# Side-chain edits in a minibinder against a GldM C-terminal domain-containing protein

The target is a gliding motility-associated protein GldM C-terminal domain-containing protein from Spirosomataceae, possibly a single domain of it. Its site combines strands and loops bearing hydrophobic, polar and charged side chains.

Target sequence: MNTATYFLSLVLYYLASLTGNPGTSRFQHCAAAFLGSGMIVNEYTPSGKCSVTMKATGDLSVQTVDLGRAGAKAVEPIAFRIAIRDKDTKTLLSFSGEAMKKIAIEKVLARCKKGDAIILLTTDETYALPHNEIQVQ

Starting 64-residue binder: MSFIEVMKRIAEEDGGYKETKTTEIIEINGKPWVVETYTNEFILKKGKYVSTNSILRPATPEEQ

Co-folded model of the target and the binder:
């Protein structure tokens, strides 16, 4: 049994339901963090991981996702900001002042050390971005 | 229905769920902002699944 099949079952169950409650607006939609074309979180289960190594490469982005039989599919990038949590002091420091739609992860990692966390920050609360904290390993 | 609401419904049939909200001030371009982090714990048959979501908003005058 693989994670994509389990996740697809959740999505099909959701699609078979009637439309959501009109009064509920927070986290109504789904987004995910991507490195290139792949989601950073490997599965949405207790054994899942959301991490990168100091040697990771590629474009970091946050994209809305459509869930189908083949798993989650990136649809459209949305704006996000980055903060870095220092593993020693636990201080949260802004990486940049401007929102972005993508960035080479190498530029972010240049400001990190092993054990730090890359925190993805969005302003539109209607999008859930589960696992917005990426552990640097 | 969102991913979070689907997970809540599954957890309600299993061991339940818990949502907590924490806040933290961060400085961006010399101005204070609030990071609101929602931590969701879902007690599933296969174990506890934890996810975080953070929303960024400007700090109010009272939070400065």
């Amino acid at each position: 049994m693989n994670t994509a099949t389990y996740f697809l079952s959740l999505v099909l169950y959701y699609l078979a339901s009637l439309t959501g409650n009109p009064g509920t607006s927070r986290f109504q939609h789904c987004a995910a963090a991507f490195l290139g074309s792949g989601m950073i979180v490997n599965e949405y289960t207790p054994s899942g991981k959301c991490s990168v190594t100091m040697k990771a490469t590629g474009d970091l982005s946050v994209q809305t996702v459509d869930l189908g039989r083949a798993g989650a599919k990136a649809v459209e990038p949305i704006a996000f900001r980055i903060a870095i949590r220092d593993k020693d002091t636990k201080t949260l420091l802004s990486f940049s002042g401007e929102a972005m739609k993508k960035i080479a992860i190498e530029k972010v990692l240049a400001r990190c050390k092993k054990g730090d966390a890359i925190i993805l920050l969005t302003t539109d609360e209607t999008y859930a971005l589960p696992h917005n904290e990426i552990q640097v390993q | 229905m969102s991913f979070i609401e689907v997970m809540k419904r599954i957890a309600e049939e299993d061991g339940g769920y818990k949502e907590t909200k924490t806040t933290e001030i961060i400085e961006i371009n010399g101005k204070p902002w609030v990071v609101e982090t929602y931590t969701n714990e879902f007690i599933l048959k296969k174990g506890k699944y934890v996810s975080t979501n953070s929303i960024l908003r400007p700090a109010t005058p009272e939070e400065q």

All structures and outcomes here are predictions, and none rests on a binding measurement. Each variant is made from the parent sequence, meaning the best binder so far.

## 1. Positions 1 and 2

Changing M to E at position 1 and S to Y at position 2 gives much lower predicted affinity. In the binder's N-terminal loop, M1 rests against target Y14, whereas E1 only grazes target Q28, H29 and C30. Binder Y2 still meets target Q28 but lacks the serine's hydrogen bond to the target F27 backbone. Either edit could be responsible.

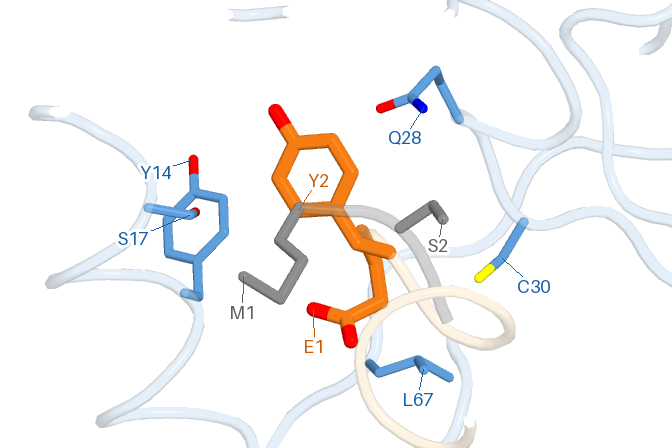
M to E at position 1 and S to Y at position 2 near target Y14 and Q28, with the parent overlaid on the new pose, old side chains gray, new ones orange and target residues blue. Dashes in these pictures mark polar contacts in a single prediction; some don't hold up in repeat predictions, and the text doesn't count them.

## 2. Position 51

With S to F at position 51, the modelled interface deteriorates sharply. The serine, in the binder's third strand, skims target P130 and H131. Phenylalanine packs against target T45, P46 and P130, but the pose shifts and binder F3 and Y49 both leave target Y44. The added bulk seems to displace existing aromatic contacts.

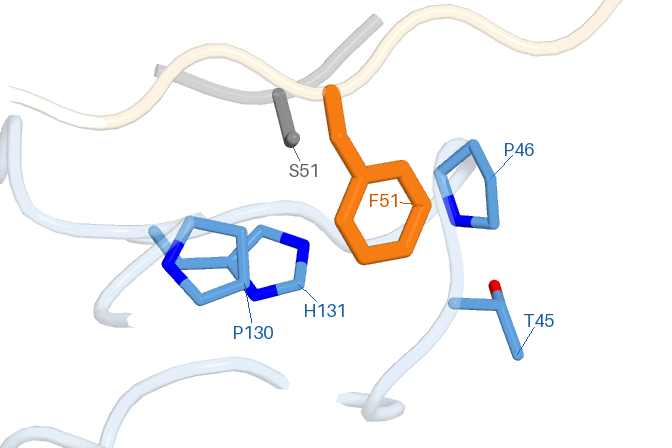
S to F at position 51, with target T45, P46, P130 and H131.

## 3. Positions 3 and 38

The variant carrying F to R at position 3 and Y to H at position 38 is predicted to bind far more weakly. Binder F3, in the first helix, lies against target Y44 and P130, while Y38, in the second strand, covers target R26 and F27. Neither replacement keeps these contacts, and the pose moves. Lost aromatic packing is a likely cause, though the edits cannot be separated.

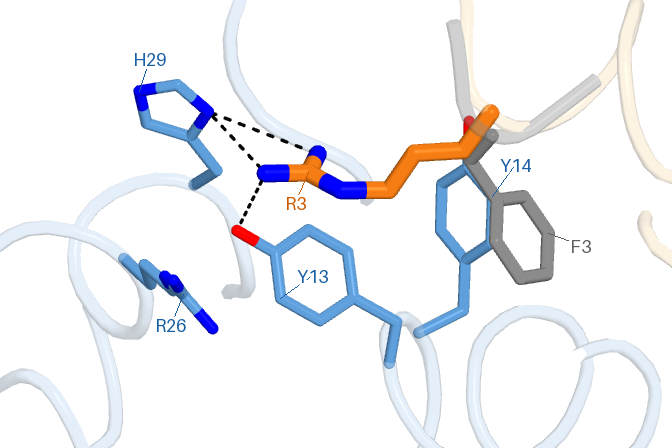
F to R at position 3 near target Y13 and Y14, with the parent overlaid on the new pose.

## 4. Positions 29 and 52

After N to K at position 29 and T to S at position 52, predicted affinity is lower. Binder loop residue K29 stays against target G97 and adds a salt bridge to target E98. In the third strand, S52 gives up the threonine's hydrogen bond to target N132 and its packing against E133. Binder F3 also leaves target Y44 and P130, and the new charge pair apparently cannot compensate.

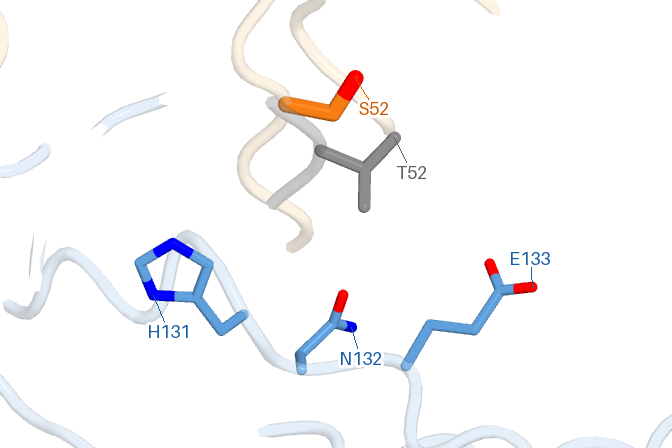
T to S at position 52, with target H131, N132 and E133.

## 5. Positions 6 and 40

Combining V to R at position 6 with N to H at position 40 improves the modelled interface. In the binder's first helix, V6 packs against target L10 and Y14, whereas R6 merely brushes target L67. In the second strand, N40 has no stable partner, but H40 reaches target F27. Ring-against-ring packing may help, although neither edit is isolated. Both enter the parent sequence.

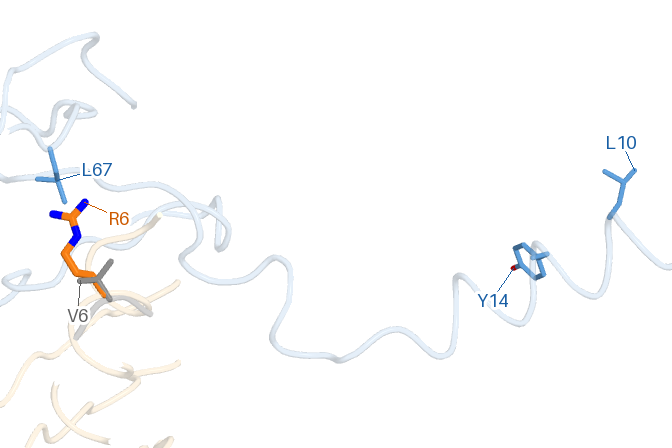
V to R at position 6, with target L10, Y14 and L67.

## 6. Positions 24 and 55

With E to M at position 24 and I to V at position 55, predicted affinity is far lower. In the parent, first-strand E24 forms a salt bridge with target R85 and touches L92, while third-strand I55 contacts target F27, T123 and E125. The variant cannot be placed reliably, so its contacts are unknown. Removing the charge or shortening the hydrophobic side chain could each contribute.

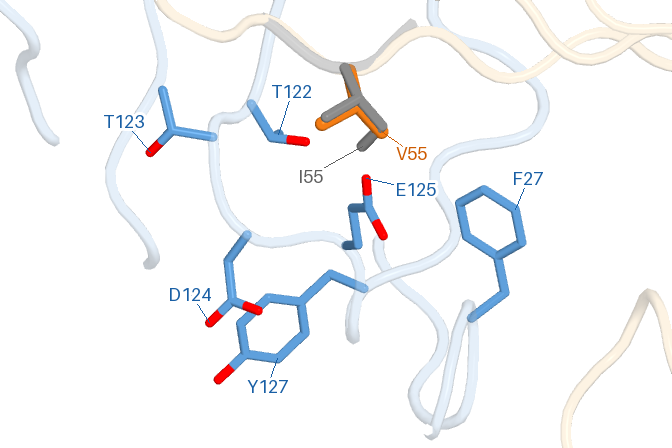
I to V at position 55, with target F27, T123 and E125.

## 7. Positions 49 and 52

Editing Y to R at position 49 and T to A at position 52 yields a variant predicted to bind more weakly. Binder Y49, in the third strand, nestles against target Y44, T45 and P46 and hydrogen-bonds to H131; arginine retains only P46. Alanine loses the threonine's hydrogen bonds to target P130 and N132. Both losses plausibly matter.

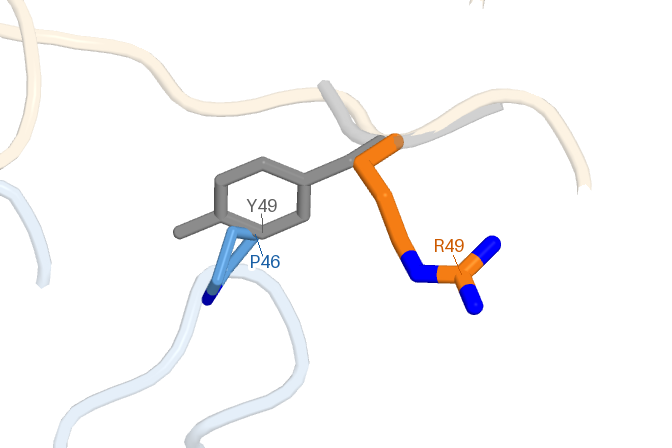
Y to R at position 49 near target P46, with the parent overlaid on the new pose.

## 8. Position 53

The single edit N to D at position 53 makes the modelled interface deteriorate greatly. Both versions of this third-strand residue contact target F27, A128 and L129 and hydrogen-bond to the L129 backbone, so the contacts do not explain the result. One possibility is the cost of burying a negative charge among nonpolar residues.

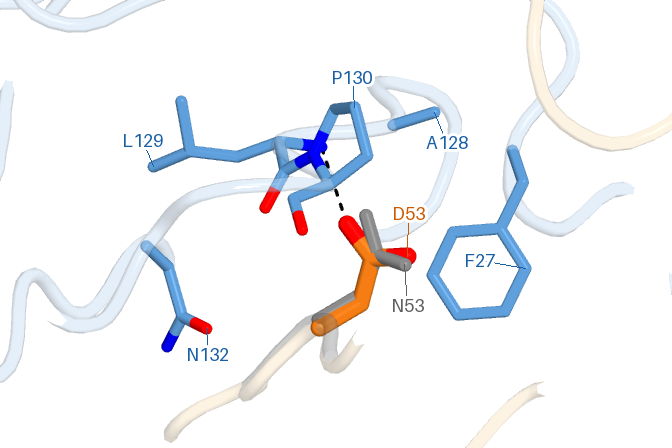
N to D at position 53, with target F27, A128 and L129.

## 9. Position 53

With N to T at position 53, the binder is predicted to bind more tightly. Threonine keeps the same three target neighbours and the hydrogen bond. Backbone hydrogen bonds appear from binder T52 to target N132 and from binder S54 to target T122, and binder I4 reaches target A128, although binder N29 loses a bond to target G97. Being β-branched, threonine favors strand geometry and may improve backbone pairing. The edit joins the parent sequence.

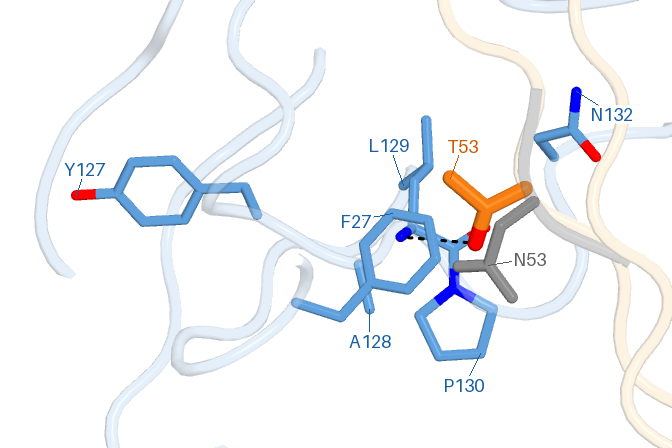
N to T at position 53, with target F27, A128, L129 and N132.

## 10. Position 54

Changing S to N at position 54 leaves predicted affinity much lower. This third-strand residue keeps its hydrogen bonds to target T122 and N132 and adds packing against L121. However, binder Y49 leaves target Y44 and T45, and binder I4 leaves target A128. Accommodating the larger side chain may disturb packing elsewhere.

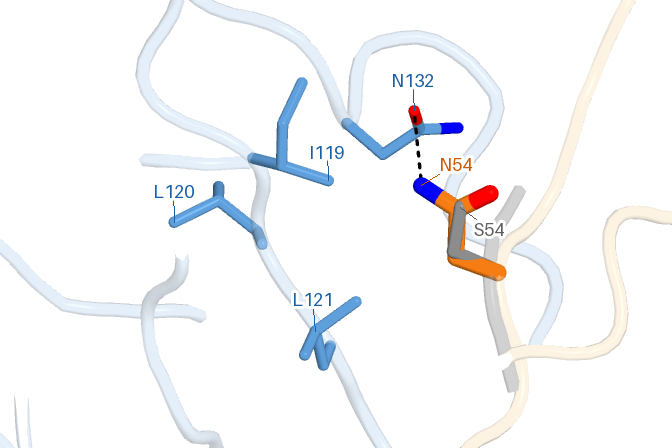
S to N at position 54, with target L121 and N132.

## 11. Position 47

After G to L at position 47, the modelled interface deteriorates. The glycine, at the start of the binder's third strand, lightly touches target P46, while leucine finds no lasting partner. Binder F3, I4 and Y49 lose target L67, A128 and Y44, respectively. Glycine may permit a backbone shape that leucine disfavors.

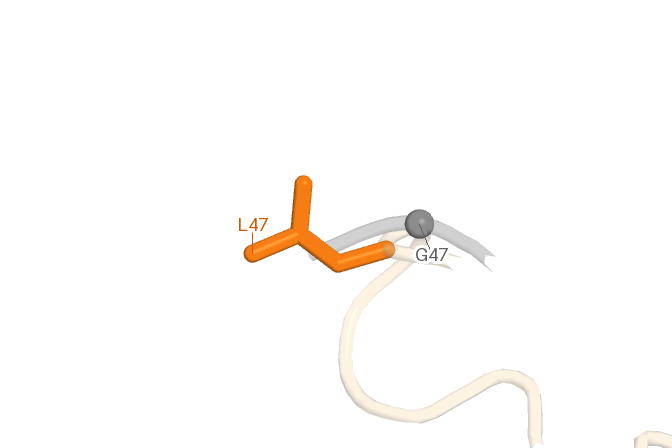
G to L at position 47, with the parent overlaid on the new pose.

## 12. Positions 54 and 56

Together, S to V at position 54 and L to Q at position 56 give far lower predicted affinity. In the parent, both third-strand residues pair with the target T122 backbone; S54 also bonds to target N132, and L56 lies against target R81 and L121. No dependable pose emerges for the variant. Loss of the hydroxyl, of the leucine's nonpolar surface, or of both may be responsible.

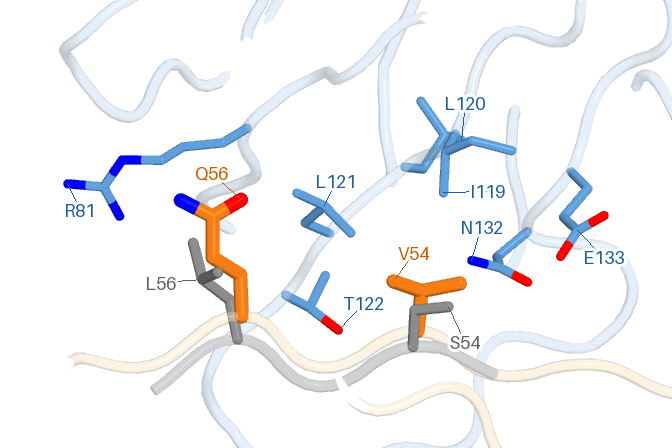
S to V at position 54 and L to Q at position 56 near target R81, L121, T122 and N132, with the variant overlaid on the parent's pose.

## 13. Position 6

The variant with R to M at position 6 is predicted to bind much more weakly. Arginine only grazes target L67, and methionine makes no consistent contact. Binder I4 and Y49 lose target A128 and Y44, respectively. Direct contacts explain little here; arginine may act through its charge or by positioning the helix.

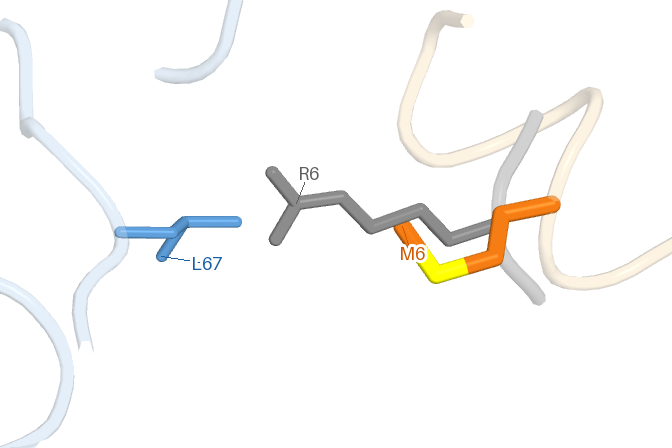
R to M at position 6, with target L67.

## 14. Position 54

With S to A at position 54, predicted affinity is lower. Alanine preserves backbone pairing with target T122 but loses the hydrogen bond to target N132, and binder I4 again leaves target A128. Taken with the asparagine variant, this suggests that the position needs both small size and a hydrogen-bonding group.

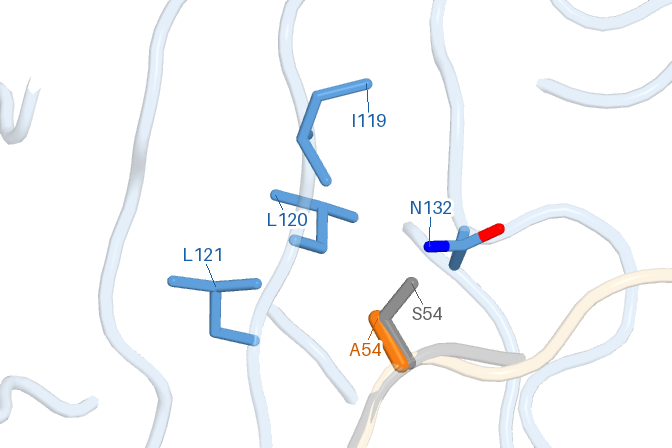
S to A at position 54, with target L121 and N132.

## 15. Positions 3 and 46

Pairing F to I at position 3 with K to F at position 46 makes the modelled interface deteriorate severely. Binder F3 spans target Y44, L67 and P130, whereas isoleucine meets only C30. Binder loop position 46 loses its faint contact with target P46, and binder Y49 no longer bonds to target H131. Losing the ring at position 3 seems the likelier cause, but it is not tested alone.

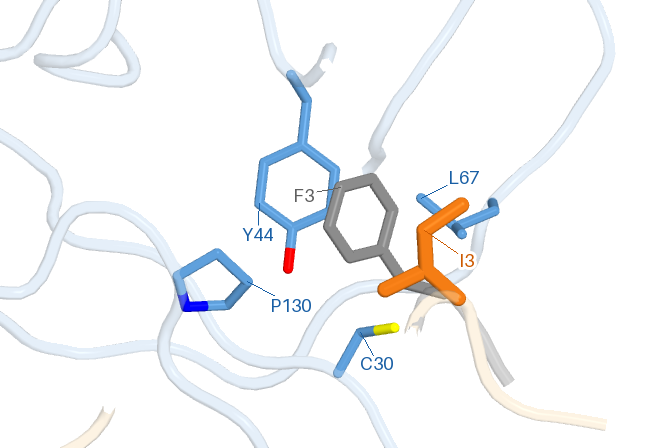
F to I at position 3, with target C30, Y44, L67 and P130.

## 16. Position 38

Following Y to L at position 38, the binder is predicted to bind far more weakly. Leucine keeps target F27 but loses R26. New contacts from the binder's helix to target T45 and P46 come with losses at target Q28, L67 and A128. A flat aromatic ring probably suits the neighbouring arginine and phenylalanine better than a branched aliphatic chain does.

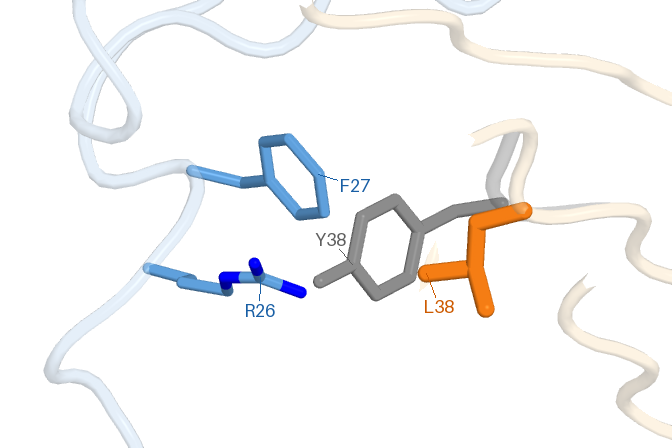
Y to L at position 38, with target R26 and F27.

## 17. Position 2

The edit S to V at position 2 results in much lower predicted affinity. Both side chains touch target Q28, so local contacts offer no explanation. Farther away, binder Y49 loses target T45 and its hydrogen bond to H131. Serine often caps the start of a helix, a role that neither valine nor the earlier tyrosine would fill well.

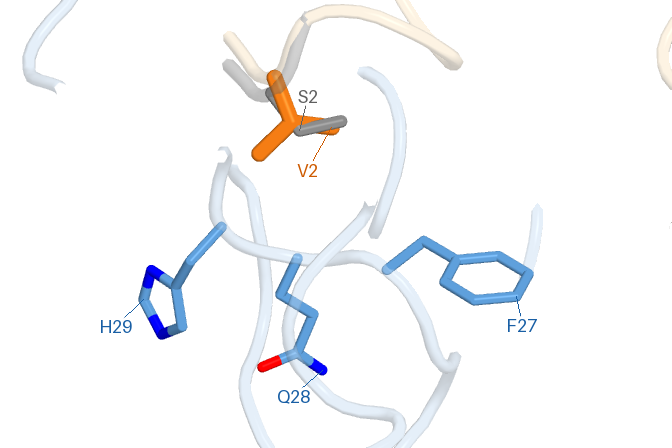
S to V at position 2, with target F27, Q28 and H29.

## Final design and target preferences

The best design is variant 9, which has higher predicted affinity than the start and a confidently modelled interface. It carries V to R at position 6, N to H at position 40 and N to T at position 53.

Final sequence: MSFIERMKRIAEEDGGYKETKTTEIIEINGKPWVVETYTHEFILKKGKYVSTTSILRPATPEEQ

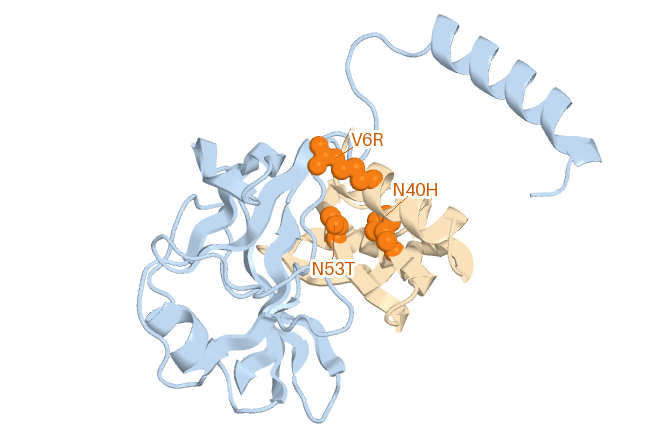
The final complex, with the target pale blue, the binder pale orange and side chains that differ from the start as orange spheres.

The predictions favor a binder whose third strand pairs with the target backbone at T122, H131 and N132. Along that strand, they prefer threonine at 53 and serine at 54. Paired edits also tentatively support threonine at 52 and hydrophobic side chains at 55 and 56.

Around this strand, the favored design places aromatic rings: binder F3 and Y49 against the target surface around Y44, and binder Y38 and H40 against target F27. Binder E19 and E24 complement target R26 and R85, though neither is tested alone. Binder S2, R6 and G47 are preferred despite their sparse contacts.

The predictions disfavor negative charge at binder position 53, extra bulk at 51 or 54, and removal of the interface rings. A new local contact tends not to pay when it pulls binder F3 or Y49 away from target Y44.